Researcher: The target is a flavin reductase like domain-containing protein from Candidatus Micrarchaeota: MEYDYKLLYPRQVVLVTSQSGEKRSIIALAWHCPLSFKPPLIGIAVGKTRFSHYLITEGREFVLSIPTENMESKVMSVGSRSGKDVDKFSAFGLTPLKADVVKPPLIKECLINLECRVAAELDAGDHTLFVGEVVATHASATKDKLLFDMGGRNFFGIARE

The starting design is a 94-residue minibinder: GKKRLKFEIDVDGDDFELGGFQTPEDIILYELEKLGLKLNSPVIFDIDIELELKNGEIKEYTLTSNDSDEVVDEVKKLKKKYKIKLIRIDAEEA

Folding the sequences together gives this model.
Amino acid sequence: MEYDYKLLYPRQVVLVTSQSGEKRSIIALAWHCPLSFKPPLIGIAVGKTRFSHYLITEGREFVLSIPTENMESKVMSVGSRSGKDVDKFSAFGLTPLKADVVKPPLIKECLINLECRVAAELDAGDHTLFVGEVVATHASATKDKLLFDMGGRNFFGIARE
Amino acid sequence: GKKRLKFEIDVDGDDFELGGFQTPEDIILYELEKLGLKLNSPVIFDIDIELELKNGEIKEYTLTSNDSDEVVDEVKKLKKKYKIKLIRIDAEEA
């Protein structure tokens, strides 16, 4: 059996906001992980050709935001367009909130928002692994299902306790 | 009532790191399947394809189809013919 990265699926979908100067974007991704408790570190893998890769590289900050199952359409719209050409917040009905520490905005509609500063990068072939230190945490008390990428052209909702 | 769907795709600038979405065609298949346009659908759709080329020109194409693979094949032909920046698709039940 040959390796196929989809063997590692299903995976939770997150949205990642980034900003450099006046330019901002949102990327939809499933390639993220917790890395450390102290300091609190998470990792995100971003393709080197993505506009968000440029913004995170230049801006050194990002917000990891956790969408709910009912945001599937908005996740698809976000992924289908480049932030180079469109402001995805206004275009797709997502509400930017000013973050406490970092420049990229929070996404109001998301269940969780983690403000991150890039602490390290690792060259991972056609991706960069950005290691982000979590510098602020926002969580809703709302009990909504999380969105999971099943590895095909399909998603599934999973309840959180 | 008649089903209708409109969506837009940046050809070279998508912002996905998701498992099933590697090409514009994957997005087209996803959206058309949500509308009910699959292989040999019992329902026929009128599909308008608008291209914004990298040089700013606009091209418009129409087809009538009950088969999402026909829509994808047309897009593939158009991608070979033009340097496309943006694809807009408007699909409506005939």

Where do they meet?

Modeller: A binder loop, residues 13 to 22, lies across the target's strands and helices, between Arg50 and Arg153. The binder's first helix and nearby strands flank it. All structures and outcomes here are computed, with no experiment to confirm them.

Researcher: What does glutamine in place of the binder's Gly20 do?

Modeller: It is predicted to weaken binding. Glycine only grazes the target's Lys6 and residues 151 to 153. Glutamine presses against Lys6, Gly151 and Gly152, while binder Gln22 loses its hydrogen bond to target Tyr5. A side chain may crowd this spot.

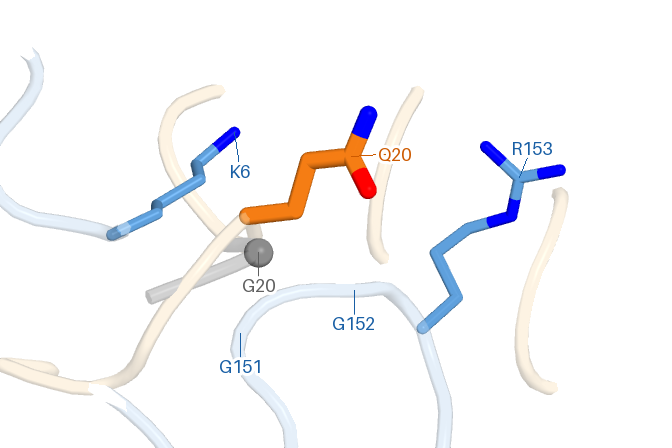
Glutamine (orange) in place of Gly20 (gray), with target Lys6, Gly151, Gly152 and Arg153 (blue). These views use one predicted model apiece and draw its polar contacts as dashes; some don't hold up in repeat predictions, and the text doesn't count them.

Researcher: And tryptophan in place of Phe21?

Modeller: That mutant ranks worse. It keeps phenylalanine's contacts with target Met76, Arg153 and Phe155 and adds a hydrogen bond to Gly152's backbone. But binder Phe16 and Leu18 lose some packing, suggesting that the larger ring displaces the loop.

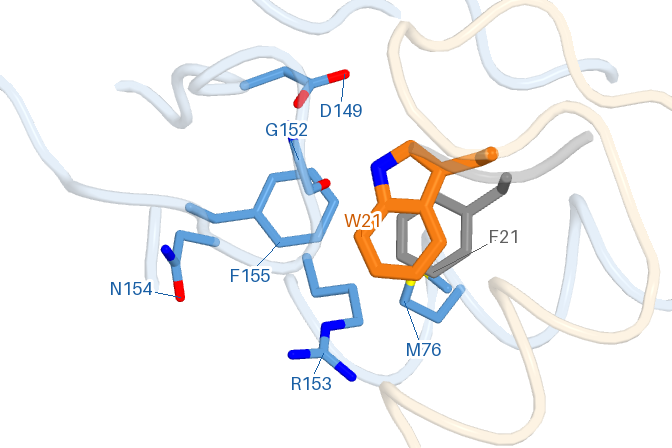
Tryptophan in place of Phe21, with target Met76, Gly152, Arg153 and Phe155.

Researcher: What about leucine in place of Phe16?

Modeller: It ranks better and becomes the current lead. Leucine gives up phenylalanine's contact with target Ser80, stays against Met76 and Gly79, and adds a backbone hydrogen bond to Gly79. The smaller side chain may let the loop settle closer.

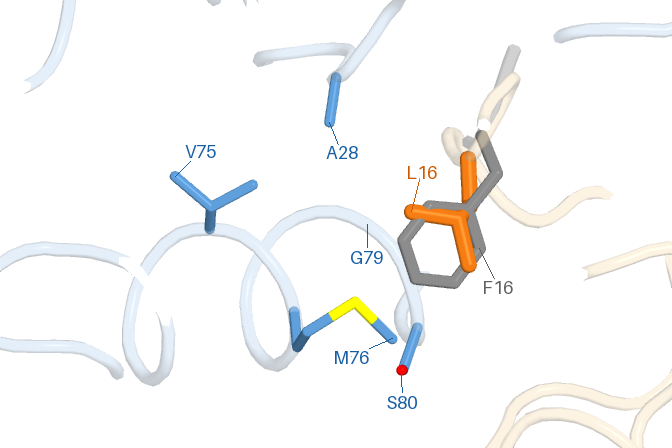
Leucine in place of Phe16, with target Met76, Gly79 and Ser80.

Researcher: How does alanine in place of Gly19 fare?

Modeller: It is a poorer predicted binder than the current lead. Alanine touches target Tyr5, Lys6, Tyr9 and Gly151, but loses glycine's backbone hydrogen bond to Arg153. Neighbouring backbone bonds go too, so even a methyl group seems to disturb the loop.

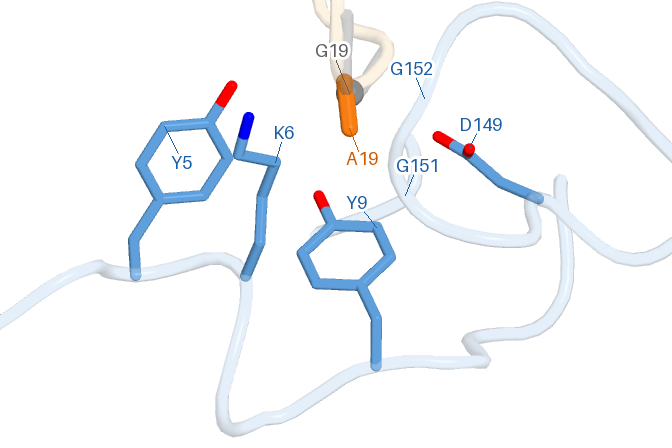
Alanine in place of Gly19, with target Tyr5, Lys6, Tyr9 and Asp149.

Researcher: And phenylalanine in place of Leu18?

Modeller: This ranks far worse. Leucine sits among target Val13, Ala28, Leu29, Ala30, Asp149 and Phe155. The ring keeps those neighbours and reaches Val75, but binder Leu16 loses its backbone bonds to target Arg50 and Gly79. The largely hydrophobic pocket is probably overfilled.

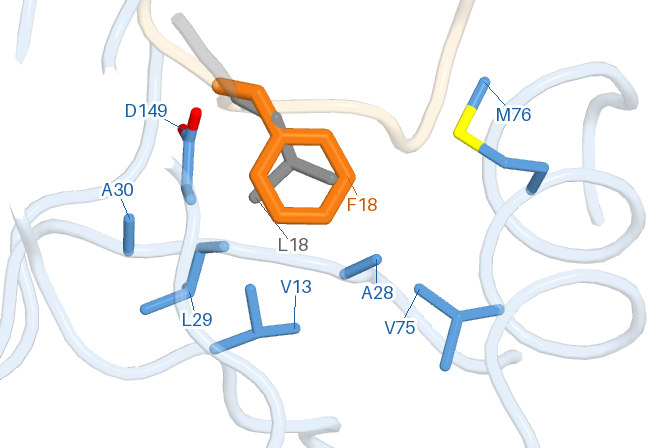
Phenylalanine in place of Leu18, with target Val13, Ala28, Leu29 and Val75.

Researcher: What happens with serine in place of Leu86, on a binder strand?

Modeller: Predicted binding weakens. Leucine rests against target Arg81, whereas serine makes no lasting contact, and binder Lys85 loses its salt bridge to target Asp85. Leucine probably supports the nonpolar part of the arginine side chain.

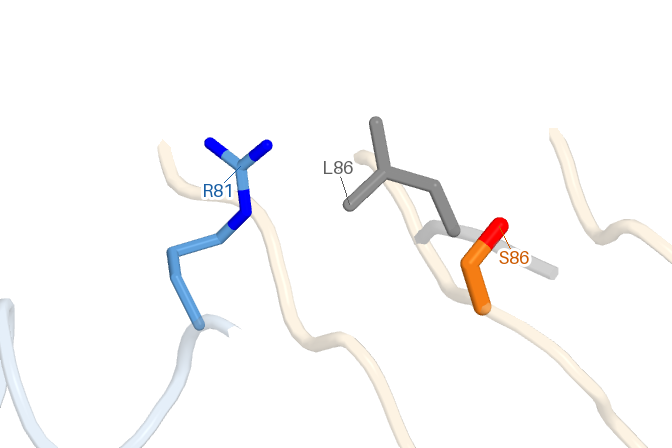
Serine in place of Leu86, with target Arg81.

Researcher: Back in the loop, what about proline in place of Asp14?

Modeller: The mutant is a better predicted binder and takes over as the current lead, retaining Leu16. Aspartate's salt bridge with target Arg50 gives way to a hydrogen bond from that arginine to proline's backbone, and contact with Ser80 remains. Proline may hold the loop in a suitable shape.

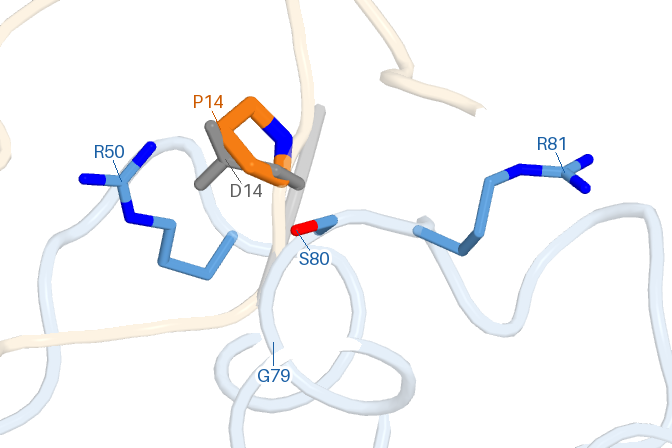
Proline in place of Asp14, with target Arg50 and Ser80.

Researcher: And asparagine in place of Asp10?

Modeller: It ranks worse. Asparagine keeps the bonds to the backbone of target Ser80 and Ser82 and hydrogen bonds to Arg81 and Asp85, but forfeits aspartate's salt bridge with Arg81. The negative charge appears to be worth more.

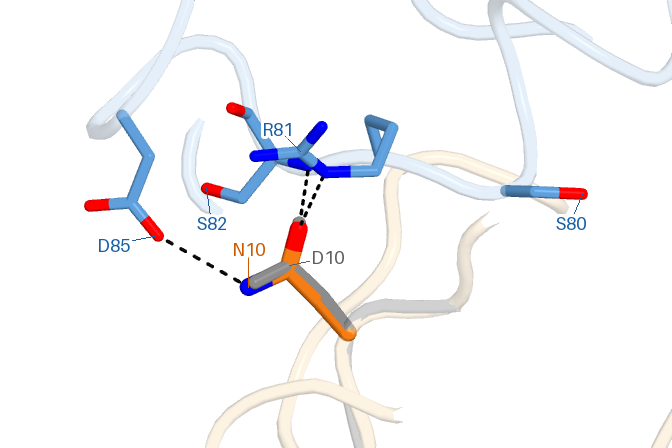
Asparagine in place of Asp10, with target Ser80, Arg81, Ser82 and Asp85.

Researcher: What does tryptophan in place of Glu8 do?

Modeller: Predicted binding is about the same, so the current lead stays. Glutamate's salt bridge with target Arg81 becomes a contact between the ring and the arginine. Either that compensates, or this position contributes little.

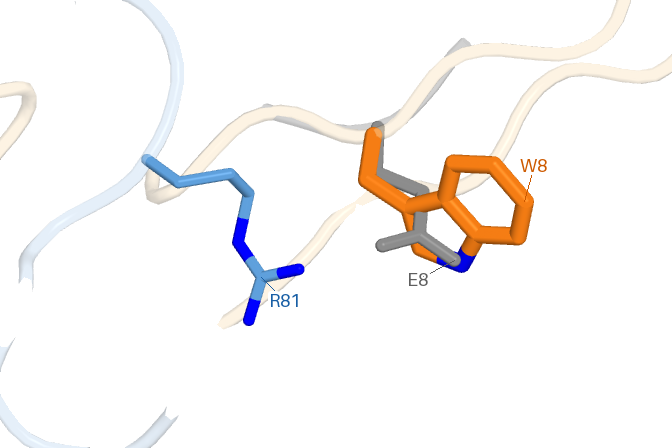
Tryptophan in place of Glu8, with target Arg81.

Researcher: In the binder's first helix, how about leucine in place of Asp26?

Modeller: That substitution is predicted to weaken binding greatly. Leucine still touches target Arg153 but cannot form aspartate's salt bridge, and binder Gly19 loses its backbone bond to the same arginine. Aspartate may position Arg153 for the loop.

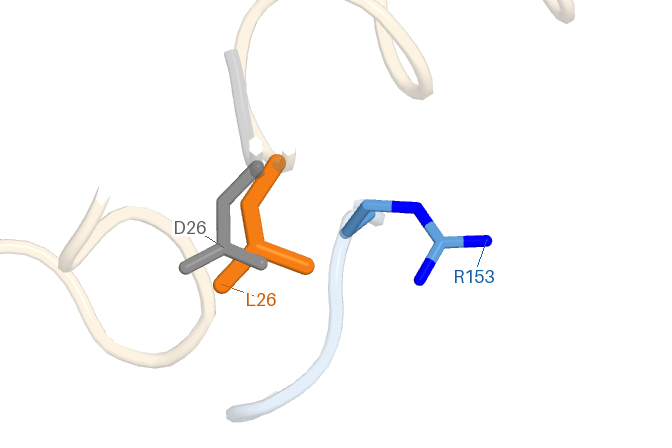
Leucine in place of Asp26, with target Arg153.

Researcher: And glutamate in place of the binder's Lys85?

Modeller: The ranking hardly moves, and the substitution is not kept. Lysine's salt bridge with target Asp85 disappears and nothing replaces it, which suggests that this pairing adds little.

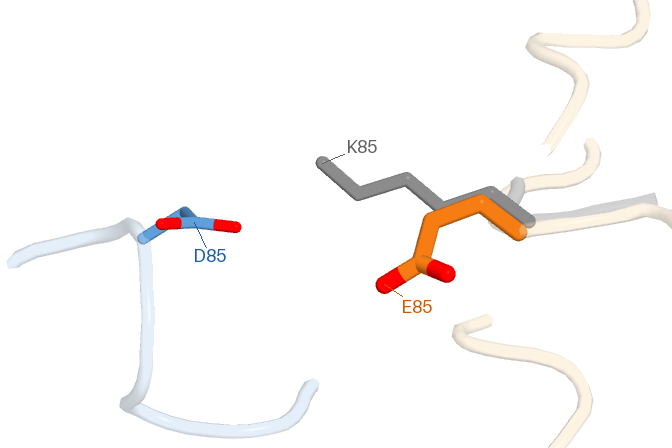
Glutamate in place of Lys85, with target Asp85.

Researcher: What about serine in place of Asp15?

Modeller: It is a far poorer predicted binder. Aspartate hydrogen bonds to target Ser25 and Ser52 and forms a salt bridge with Lys88. Serine bonds to Lys88 and Arg81's backbone, but reaches neither of those serines. It seems too short, and lacks the charge this polar pocket favors.

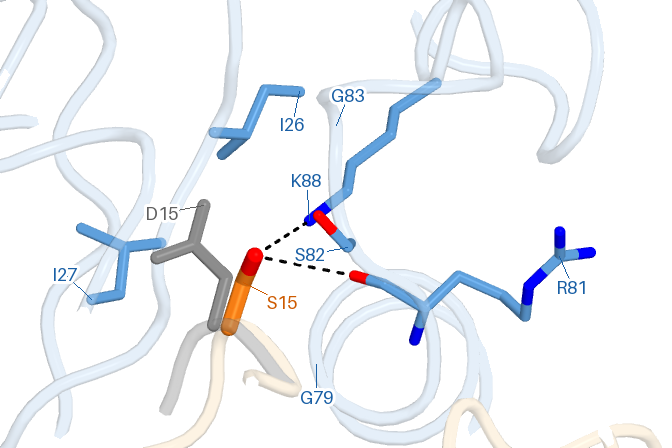
Serine in place of Asp15, with target Ile27, Gly79, Arg81 and Lys88.

Researcher: How does methionine in place of Phe21 compare?

Modeller: It ranks worse than the current lead. Methionine touches the same target residues, Met76, Arg153 and Phe155, though binder Asp26 loses some packing with Arg153. The contacts explain little. Taken with the tryptophan result, this suggests that phenylalanine's particular size and shape fit well.

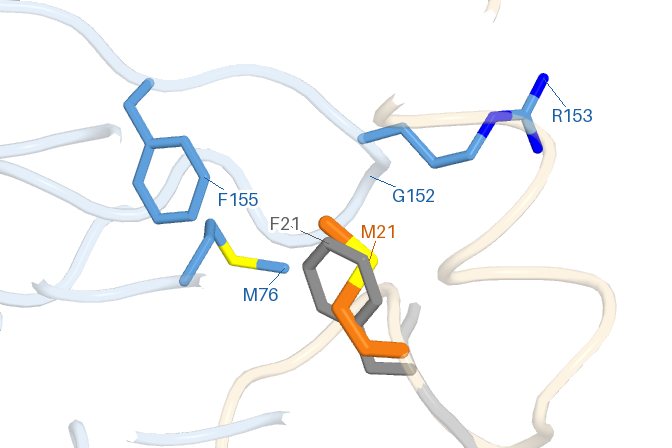
Methionine in place of Phe21, with target Met76, Arg153 and Phe155.

Researcher: And glutamate in place of Asp15?

Modeller: It is predicted to strengthen binding, and joins Pro14 and Leu16 in the current lead. Glutamate preserves aspartate's links to target Ser25, Ser52 and Lys88. It adds contacts with Phe51 and Ser82, plus hydrogen bonds to the backbone of Ser52 and Gly83. The extra carbon apparently carries the charge further into the pocket.

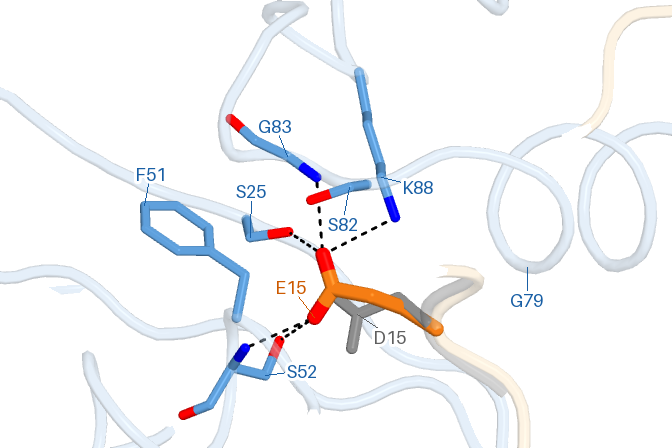
Glutamate in place of Asp15, with target Ser25, Phe51, Ser52, Gly83 and Lys88.

Researcher: What about isoleucine in place of the binder's Leu29?

Modeller: It ranks about level, so leucine stays. Both lie against target Arg153, and the different branching seems unimportant.

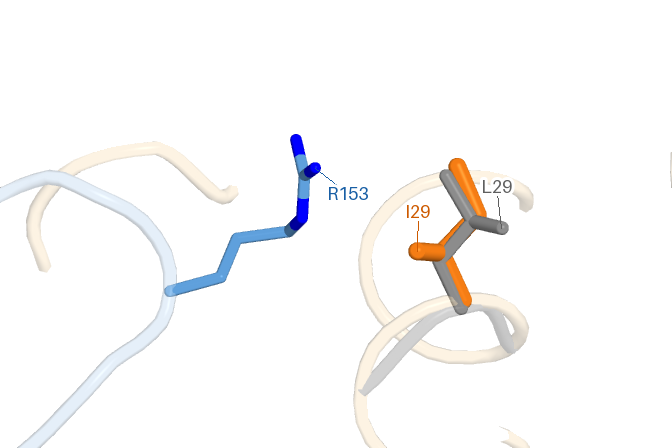
Isoleucine in place of Leu29, with target Arg153.

Researcher: And arginine in place of Lys85?

Modeller: Predicted binding is essentially unchanged, and lysine remains. Arginine keeps the salt bridge with target Asp85 but sits near the similarly charged Arg81. Since glutamate is tolerated too, charge appears to matter little here.

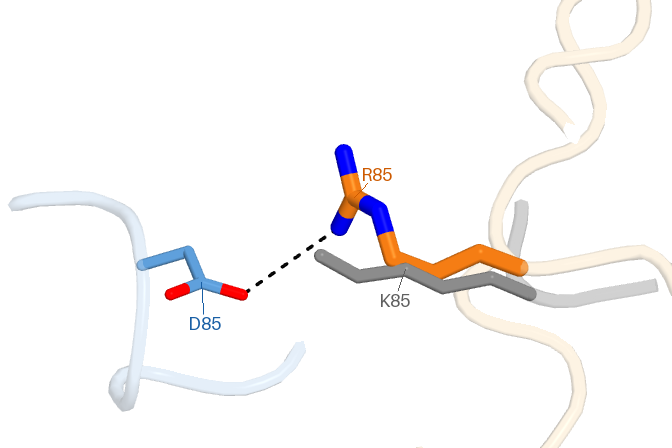
Arginine in place of Lys85, with target Asp85.

Researcher: What does isoleucine in place of Leu16 do?

Modeller: The mutant ranks about the same and is not carried forward. Like leucine, isoleucine touches target Gly79 and bonds through its backbone to Arg50. Compared with the current lead, it adds contact with Met76 and a backbone bond to Gly79, while nearby contacts shift. Either aliphatic side chain seems to fit.

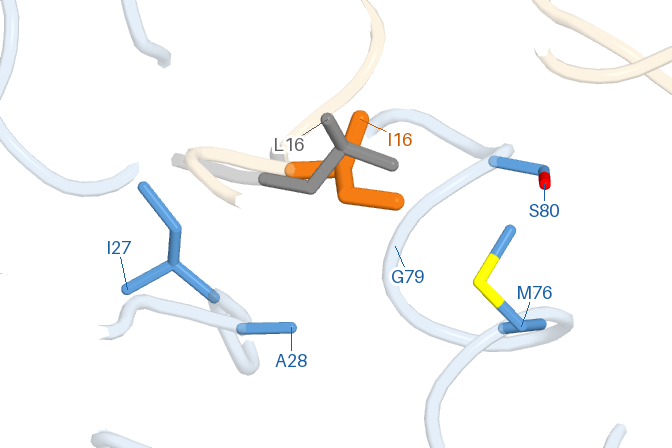
Isoleucine in place of Leu16, with target Met76 and Gly79.

Researcher: Which design comes out best overall?

Modeller: The one with proline in place of Asp14, glutamate in place of Asp15 and leucine in place of Phe16. It ranks far better than the start, with a confidently predicted interface: GKKRLKFEIDVDGPELELGGFQTPEDIILYELEKLGLKLNSPVIFDIDIELELKNGEIKEYTLTSNDSDEVVDEVKKLKKKYKIKLIRIDAEEA

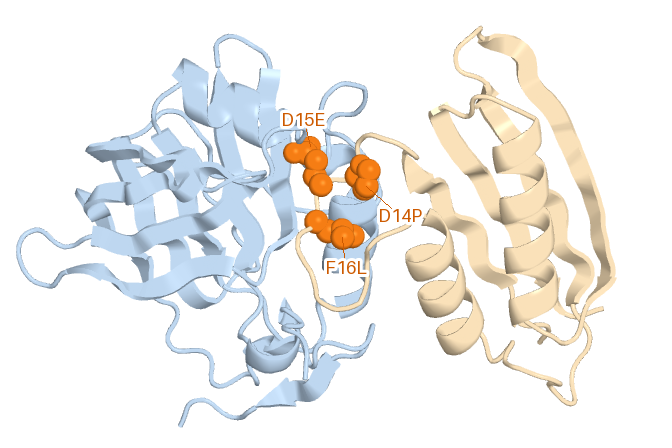
The final complex, with the target pale blue, the binder pale orange and the substituted side chains as orange spheres.

Researcher: So what does this target want from a binder?

Modeller: The predictions favor a closely fitted loop with well-placed negative charges. On the binder, that means proline at 14, glutamate at 15 for the polar pocket around target Lys88, and leucine or isoleucine at 16. Leu18 and Phe21 suit the hydrophobic surface around target Phe155, and glycines at 19 and 20 leave room for backbone bonding. Binder Glu17 also pairs with target Arg50 and His127, though no mutant tests it.

Outside the loop, they favor binder Asp26 beside target Arg153, and binder Asp10 and Leu86 beside target Arg81. Binder positions 8, 29 and 85 tolerate the substitutions tried.

The changes they disfavor are larger rings at 18 or 21, methionine at 21, side chains at 19 or 20, serine at 86, and loss of the negative charge at 10, 15 or 26.